# Antibody variants against a chemokine interleukin-8-like domain-containing protein

The target was a chemokine interleukin-8-like domain-containing protein from Sauria.

Target sequence: MDGKSVAVALFLYLVLMVGSEGKALVKTEGKGFQCLCITTHSKFIPPKAIQNVKLSQRGPRCKNVEIIATLKGGRQVCLEPTAPWVRLTVKAILAR

Starting antibody Fv, numbered sequentially along each chain: VH: QVQLQQSRAELARPGASVKMSCKASGYTLADYFLQWVKQRPGQALEWIGYIYLEFDIKKNNQKFKDKATLTADKSSSTAYMQLSSLTSDDSAVYYCARFGDVEQYWGQGTTLTVSS VL: DIVLTQSPAILSVTPGDSVSLSCRASQSVYKFLHWYQQRSHESPRLLITYATILASGIPSRFSGNGSGTDFTLNINSVETEDFGMYFCQQVYDETSTFGGGTKLEIK

Structure prediction before any mutation:
């Protein structure tokens, strides 16, 4: 079960690296750094178009705060933490 | 320099259809939330809907569900709104506008007059 | 749809007065509310974004506050160029809405 979940996640990671258009979620393997986001999206999306967000704090593996949104329809996108609408969106979604 | 250039004024008969354009320059059309707004003379702004090509998202106000069709063409950097089954209530100025956190850009408006 | 109610409908003031315009939402829009100015025969102009953030190029005599359902646009020491229509817009819901507007007039 867990092994299959890891294999699926790794496969999706490799597929996303190849298809790197307007990229939201990517997992990179690096020496001492393992951030999920290669690029971030800073332009407004209506909060009600966002189904869910996942917040990751700075830590040993990634020196960046990461905010990963799941849009209605399932698409995932990394949001720019410094954008004002993003901070407001995280607050609104977590308060539900 | 960001600019939204809207098509010229339209005169139409009841029951007809019109298709208005909003040409974007100075930025990539697909990267921004673009809204359409109606304003009858002396009246408030009325939201029609938006298109956001980056995520293949569009949404119409329920009031305009069967009235307005929003499309865009990336290659010409132009957004379109088609209004169908026109009535005198459709006579208004129509704006397109690009959203931004501290800057917004509005087209100059397209005036539609529907008369018999 | 989220209804925005602006009050008063008309506000008559003398230049130099300080004024507050109200926008009330029928349900929480958090801080996803914008304010616009529209002078006669012009396209709307963004004044305040996300309830409190001053838009680029807007004089500091304009300010906004509020969250949730109650929002206020403040104009400190009204100038003759400030007369016109003011609208609020919520962008929280996928179906955005505008308020009915407040006319700021001289008298």
């Amino acid at each position: 079960m867990d092994g299959k979940s890891v294999a699926v996640a790794l496969f999706l990671y490799l597929v996303l690296m190849v298809g790197s258009e307007g990229k939201a979620l990517v997992k990179t393997e690096g020496k001492g750094f393992q951030c999920l986001c290669i690029t971030t999206h800073s332009k407004f999306i209506p909060p009600k178009a966002i189904q869910n967000v996942k917040l990751s704090q700075r830590g040993p593996r990634c020196k960046n705060v990461e905010i990963i949104a799941t849009l209605k329809g399932g698409r995932q996108v990394c949001l720019e933490p410094t954008a004002p609408w993003v901070r407001l969106t995280v607050k609104a979604i977590l308060a539900r | 320099q960001v600019q939204l250039q809207q098509s010229r004024a339209e005169l139409a008969r009841p029951g007809a259809s019109v298709k208005m354009s909003c040409k974007a320059s100075g930025y990539t059309l697909a990267d921004y939330f673009l809204q359409w707004v109606k304003q009858r003379p002396g009246q408030a702004l009325e939201w029609i809907g938006y298109i956001y090509l980056e995520f293949d998202i569009k949404k119409n106000n329920q009031k305009f569900k069967d009235k307005a069709t929003l499309t865009a063409d990336k290659s010409s950097s132009t957004a379109y709104m088609q209004l169908s089954s026109l009535t005198s209530d459709d006579s208004a100025v129509y704006y397109c506008a690009r959203f931004g956190d501290v800057e917004q850009y509005w087209g100059q408006g397209t005036t539609l007059t529907v008369s018999s | 749809d989220i209804v925005l109610t602006q009050s008063p409908a008309i506000l008559s003031v003398t230049p130099g007065d300080s004024v507050s315009l109200s926008c009330r939402a029928s349900q929480s829009v958090y801080k996803f509310l914008h304010w616009y100015q529209q002078r006669s025969h012009e396209s709307p102009r963004l004044l305040i974004t996300y309830a409190t953030i001053l838009a680029s190029g807007i004089p500091s005599r304009f300010s906004g506050n509020g969250s949730g359902t109650d929002f206020t646009l403040n104009i400190n020491s009204v100038e003759t160029e400030d007369f016109g229509m003011y609208f609020c817009q919520q962008v929280y819901d996928e179906t955005s809405t505008f308020g009915g507007g407040t006319k700021l007039e001289i008298k």

All structures and binding outcomes here were predicted by computation, and none was checked by experiment.

## The loops around target K43

The first variant was heavy-chain D31→I + light-chain K31→R. The aspartate in CDR-H1 had rested against target K43, and the lysine in CDR-L1 against target L88. The variant was predicted to lower affinity sharply, and the starting sequence remained the working design. It could not be placed reliably on the target. Removing a negative charge beside a lysine may have hurt, as may the larger arginine, but the two effects could not be separated.

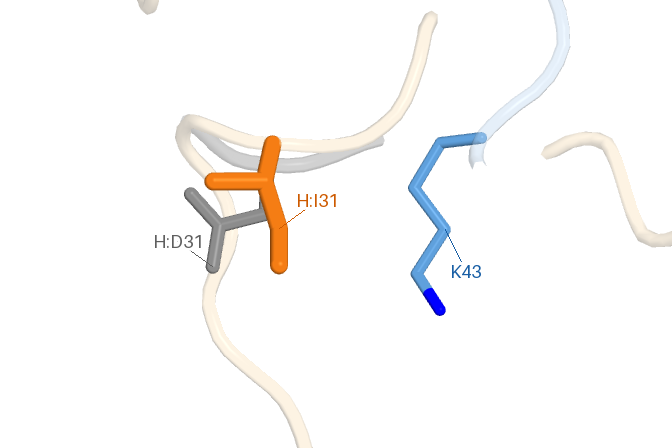
Heavy-chain D31→I beside target K43, with the old side chain in gray, the new one in orange and the target in blue. These views use one predicted model apiece and draw its polar contacts as dashes; the text follows the consensus of the predictions, so the two can differ.

Heavy-chain Y52→D + light-chain K31→G changed a CDR-H2 tyrosine that had lain against target I45 and hydrogen-bonded to target H41 and the F44 backbone. It also removed the lysine side chain next to target L88. Under this pair, the modelled interface became much stronger, and both replacements entered the working design.

Heavy-chain D52 and E54 now formed salt bridges with target K43, and the backbone of heavy-chain A30 hydrogen-bonded to it, while heavy-chain D31 and Y32 drew back. Light-chain G31 only grazed target L88. The gain could have come from the charge pairing, from clearing a long, charged side chain away from a hydrophobic helix face, or from both.

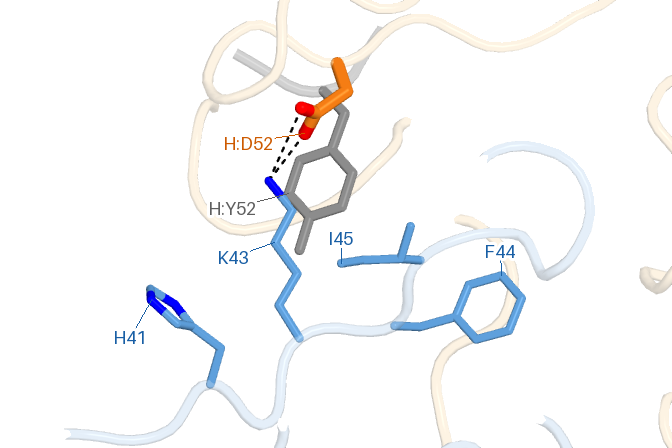
Heavy-chain Y52→D with target H41, K43, F44 and I45.

Next came heavy-chain Y32→E + light-chain Y92→N. The heavy-chain tyrosine had only brushed target K43, whereas the one in CDR-L3 had leaned on target P47 and K48 and hydrogen-bonded to R96. Against the working design, predicted binding was far weaker, and the pair was dropped. No dependable complex emerged. Asparagine could cover less surface than the light-chain ring, a plausible cost, though the glutamate may also have contributed.

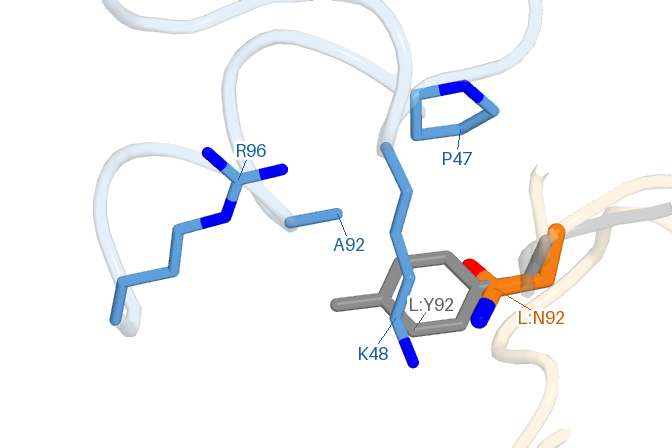
Light-chain Y92→N with target P47, K48, A92 and R96.

## Light-chain aromatics at the target helix

Light-chain F32→Y added a hydroxyl to a CDR-L1 ring that had nestled among target F44, P47, L88 and T89. The binder with this replacement was expected to bind much less avidly than the working design, so phenylalanine stayed. The tyrosine still met target F44, P47 and L88, and it hydrogen-bonded to T89 and to the backbone of L88 and T89. Those bonds apparently did not repay the cost of fitting a polar group into a snug, largely nonpolar site.

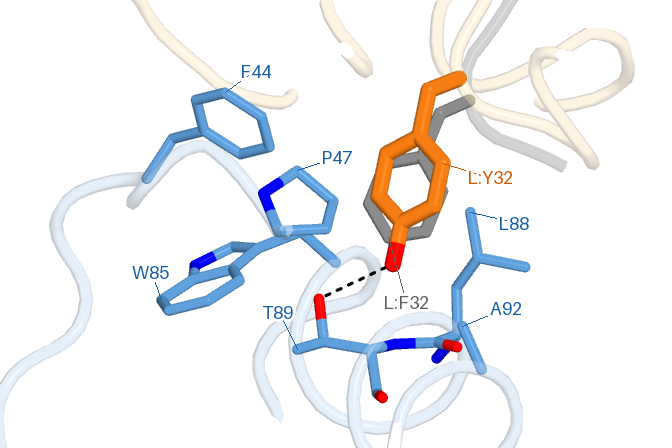
Light-chain F32→Y among target F44, P47, W85, L88, T89 and A92.

In heavy-chain I57→V + light-chain Y50→D, the isoleucine had made no lasting contact with the target, while the CDR-L2 tyrosine had pressed against target F44, W85 and L88. The pair worsened predicted binding greatly and was set aside. Its position on the target was uncertain. A small, charged residue facing hydrophobic side chains seemed the likelier cause, although neither replacement was tested alone.

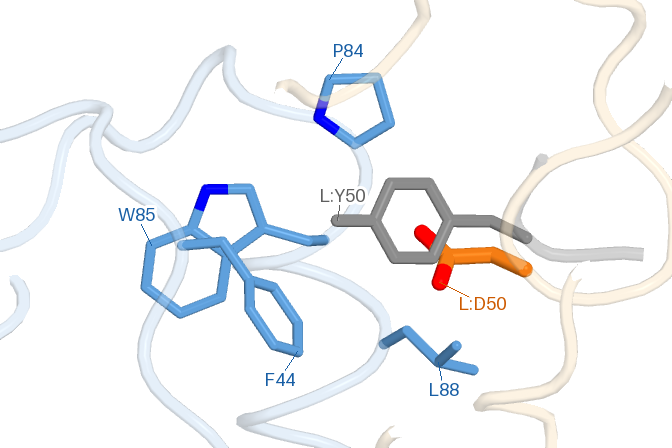
Light-chain Y50→D with target F44, P84, W85 and L88.

Light-chain G31→Y + F32→Y altered both the glycine that skimmed target L88 and the phenylalanine seated among target F44, P47, L88 and T89. In the model this variant looked like a far worse binder than the working design, and it was not kept. No trustworthy binding arrangement was found. Since light-chain F32→Y had been costly by itself, the result said little about tyrosine at position 31, except that it offered no rescue.

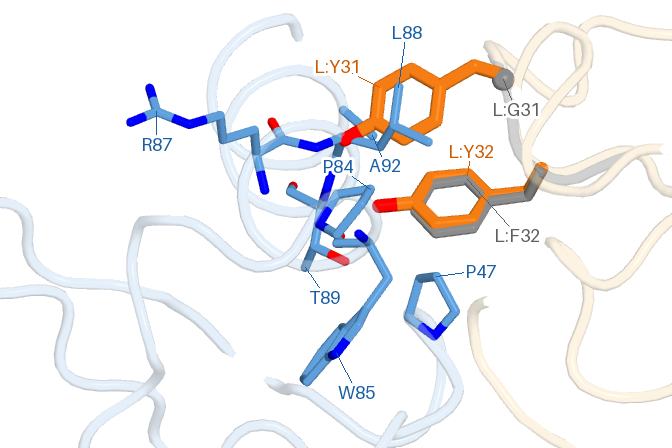
Light-chain G31→Y + F32→Y laid onto the earlier design's pose, with target P47, P84, W85, R87, L88, T89 and A92.

## The lysine-rich rim

Heavy-chain A30→E + light-chain E94→G affected opposite sides of the site. The alanine's backbone had hydrogen-bonded to target K43, and the CDR-L3 glutamate had lain along target K48 and formed a salt bridge with K72. The variant was predicted to be strongly affinity-lowering and was discarded. Heavy-chain E30 made only slight contact with target K43, as did light-chain G94 with target P46. Established polar contacts had gone on both sides, and either loss could have accounted for the decline.

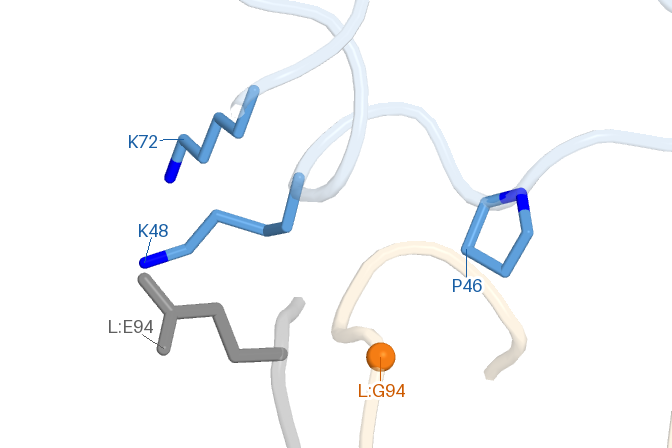
Light-chain E94→G with target P46, K48 and K72.

Light-chain Y92→L replaced the ring that had covered target P47 and K48 and reached R96 with a hydrogen bond. Under this replacement the computed interface became much weaker, so the tyrosine was retained. Leucine still touched target P47 and K48 and made a backbone-to-backbone hydrogen bond with K48, but the link to R96 was absent. A purely nonpolar side chain may have been a poor match for this positively charged edge.

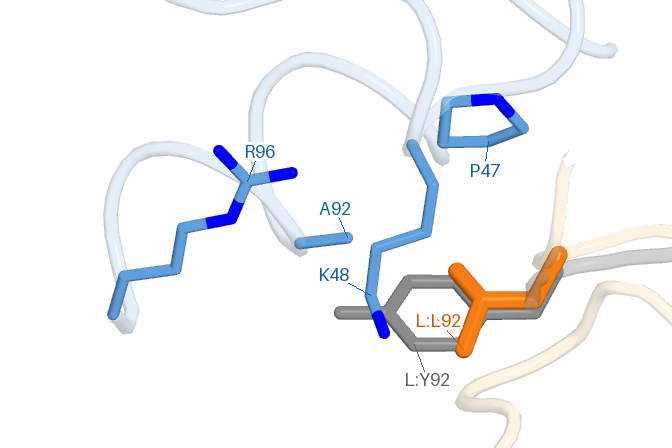
Light-chain Y92→L with target P47, K48, A92 and R96.

Heavy-chain E54→W replaced a CDR-H2 glutamate that had been salt-bridged to target K43. Compared with the working design, predicted binding was weaker, and the glutamate stayed. The tryptophan settled against target H41, and heavy-chain Y32 moved onto target K43. That lysine also lost its salt bridge with heavy-chain D52 and its hydrogen bond with the heavy-chain A30 backbone. The new ring contact probably could not make up for the disrupted polar network.

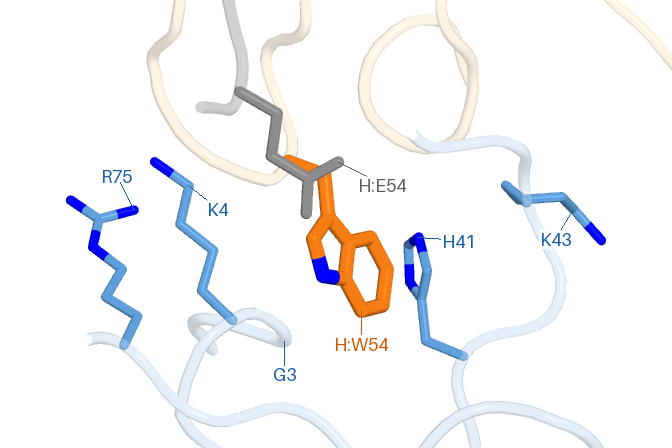
Heavy-chain E54→W with target G3, K4, H41, K43 and R75.

Heavy-chain Y32→K put a positive charge where the tyrosine had lightly touched target K43. The resulting binder was expected to bind about as avidly as the working design, which was left unchanged. The new lysine made no persistent target contact, suggesting that this position was peripheral enough for the like charges to stay apart.

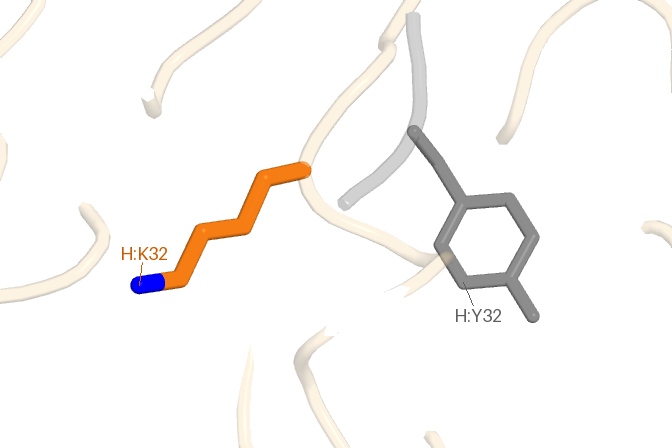
Heavy-chain Y32→K, with the old binder laid onto the new pose and no target residue close enough to be drawn.

## CDR-H3 and its neighbouring loops

Heavy-chain V102→T changed a CDR-H3 residue that had no consistent contact with the target. It improved predicted binding and was carried into the working design. The threonine had no consistent contact either, so the contacts did not explain the gain. A polar residue of similar shape may have suited the loop's conformation or its exposure to water.

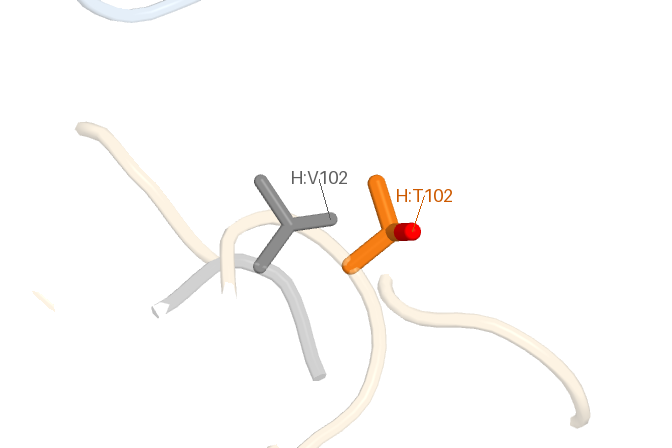
Heavy-chain V102→T, with no target residue close enough to be drawn.

Heavy-chain D31→L removed an aspartate that by then just reached target K43. This variant looked like a worse binder in the prediction and was not adopted. Leucine found no stable partner, and heavy-chain Y32 leaned onto target K43. Farther away, light-chain Y50 lost contact with target P84, and light-chain D93 with target K48. As with the earlier pair containing isoleucine here, a hydrophobic residue may have been less welcome than an acidic one near the lysine.

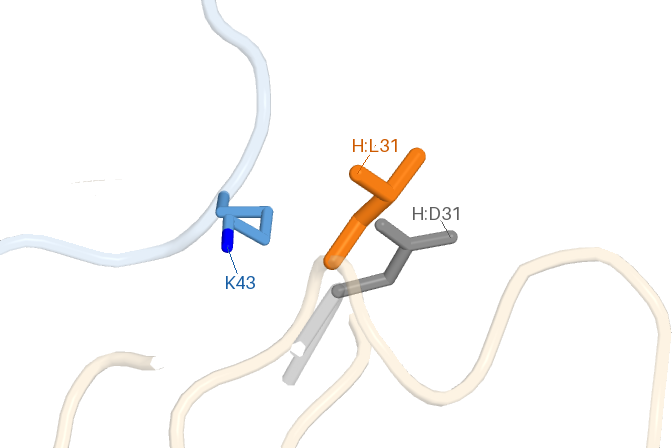
Heavy-chain D31→L beside target K43.

Light-chain Y50→D + V91→L changed two neighbours of target F44, of which the tyrosine had also touched target P84, W85 and L88. The variant was predicted to reduce affinity severely and was rejected. It had no well-defined placement on the target. This second poor result with light-chain D50 added to the suspicion that the patch needed a ring, though crowding by leucine could not be excluded.

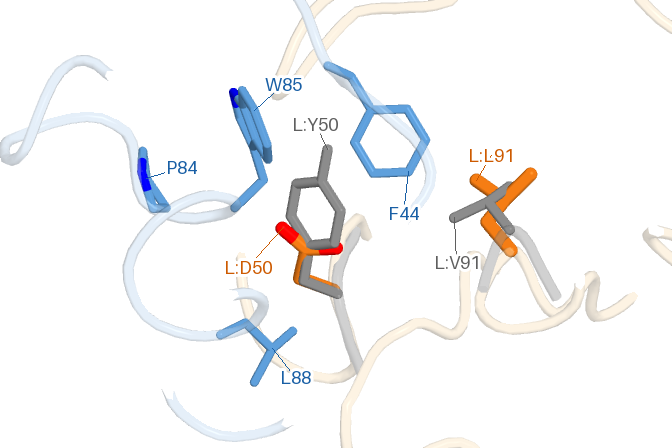
Light-chain Y50→D + V91→L with target F44, P84, W85 and L88.

Heavy-chain F99→G + light-chain F32→P removed two aromatic rings. The CDR-H3 ring had no regular target contact in the working design, while the light-chain ring sat among target F44, P47, L88 and T89. With both gone, the predicted interface became far weaker, and neither replacement was kept. The complex could not be modelled with confidence. Proline probably left the hydrophobic site unfilled, and either replacement could have reshaped its loop.

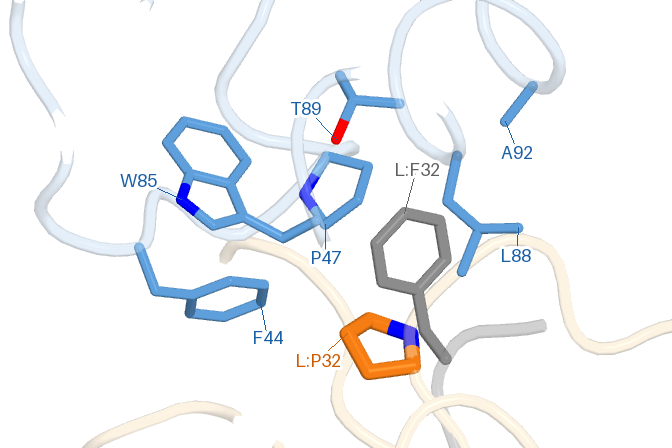
Light-chain F32→P laid onto the earlier design's pose, with target F44, P47, W85, L88, T89 and A92.

## Along the target's H41 to K48 stretch

In heavy-chain Y32→F + light-chain Y92→D, the first tyrosine had been in marginal contact with target K43. The second had rested on target P47 and K48, with a backbone-to-backbone hydrogen bond to K48. Against the working design, predicted binding was roughly equivalent, and the pair was not taken forward.

Heavy-chain F32 remained marginal. Light-chain D92 kept the backbone bond and gained a salt bridge with target K48, while heavy-chain F33 lost contact with target P46, and light-chain Y50 with target P84. The charge pair may have offset the lost packing, a compensation unavailable to leucine or asparagine.

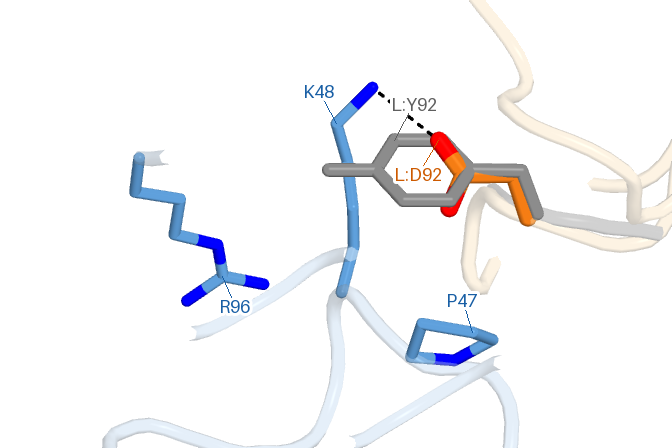
Light-chain Y92→D with target P47, K48 and R96.

Light-chain F32→H placed a smaller, polar ring where phenylalanine had met target F44, P47, L88 and T89. This binder was expected to bind far less avidly, and phenylalanine was again retained. No reliable bound structure was obtained. Together with the tyrosine result, this suggested that the site needed a nonpolar ring and that aromaticity alone was insufficient.

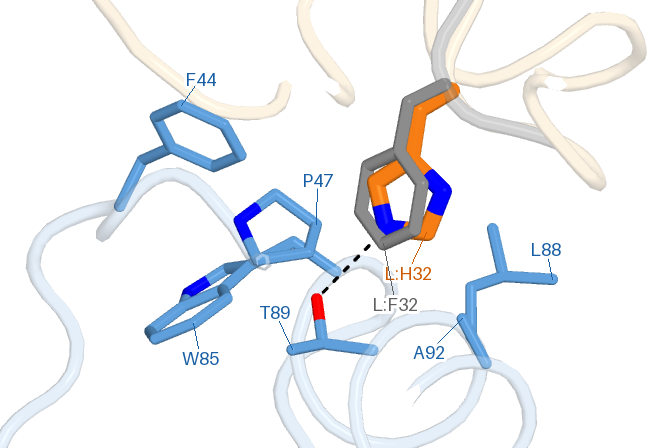
Light-chain F32→H among target F44, P47, W85, L88, T89 and A92.

Heavy-chain T28→N + D52→Y changed a threonine with no sustained target contact and returned the aspartate, which had been salt-bridged to target K43, to its starting identity. The pair improved predicted binding and became the working design.

Heavy-chain N28 made no sustained contact, while Y52 regained its packing against target I45 and its hydrogen bonds to H41 and the F44 backbone. Heavy-chain Y32 met target K43, heavy-chain Y50 met target P46, and the heavy-chain E54 backbone hydrogen-bonded to target R75. In exchange, heavy-chain E54 left target K43, and light-chain Y92 lost its backbone bond to target K48. The tyrosine's broader fit may have outweighed the salt bridges, but an indirect effect of asparagine remained possible.

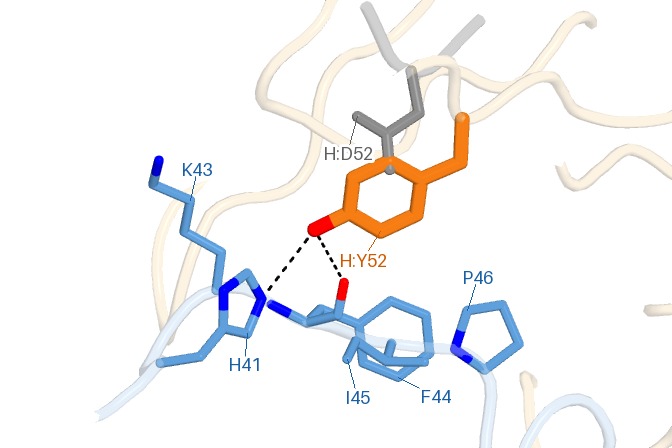
Heavy-chain D52→Y with target H41, K43, F44, I45 and P46.

## What the target wanted from a binder

That last variant was the best overall, with a confidently modelled interface and much stronger predicted binding than the start.

Final design: VH: QVQLQQSRAELARPGASVKMSCKASGYNLADYFLQWVKQRPGQALEWIGYIYLEFDIKKNNQKFKDKATLTADKSSSTAYMQLSSLTSDDSAVYYCARFGDTEQYWGQGTTLTVSS VL: DIVLTQSPAILSVTPGDSVSLSCRASQSVYGFLHWYQQRSHESPRLLITYATILASGIPSRFSGNGSGTDFTLNINSVETEDFGMYFCQQVYDETSTFGGGTKLEIK

It carried heavy-chain T28→N + V102→T and light-chain K31→G. Because heavy-chain position 52 had returned to tyrosine, the light-chain glycine seemed a likely source of the large early gain, though it was never tested alone. In this complex CDR-H3 also engaged the target, with heavy-chain F99 against F44, the G100 backbone bonded to the F44 backbone, D101 against A83 and T102 against P84.

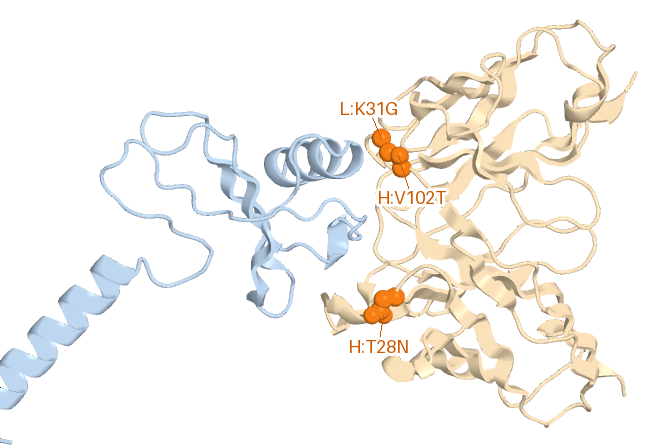
The whole final complex, with the target in pale blue, the binder in pale orange and the side chains that differ from the start as orange spheres.

The predictions favored aromatic cover for the hydrophobic surface around target F44, P47, W85 and L88. That meant phenylalanine at light-chain 32 and, on evidence from paired replacements, tyrosine at light-chain 50, with glycine at light-chain 31 in the best designs. Heavy-chain Y52 and F55 covered the adjoining surface at target H41 and I45, although F55 was never varied.

At the positively charged rim, the predictions favored keeping acidic residues at heavy-chain 31 and 54, and probably at light-chain 94 opposite target K72. Light-chain 92 suited tyrosine and appeared to accept aspartate, heavy-chain 32 tolerated lysine or phenylalanine, and threonine was preferred to valine at heavy-chain 102. The changes to avoid were polar groups in the hydrophobic patch, even ones that added hydrogen bonds, and nonpolar replacements for the residues facing the target's lysines.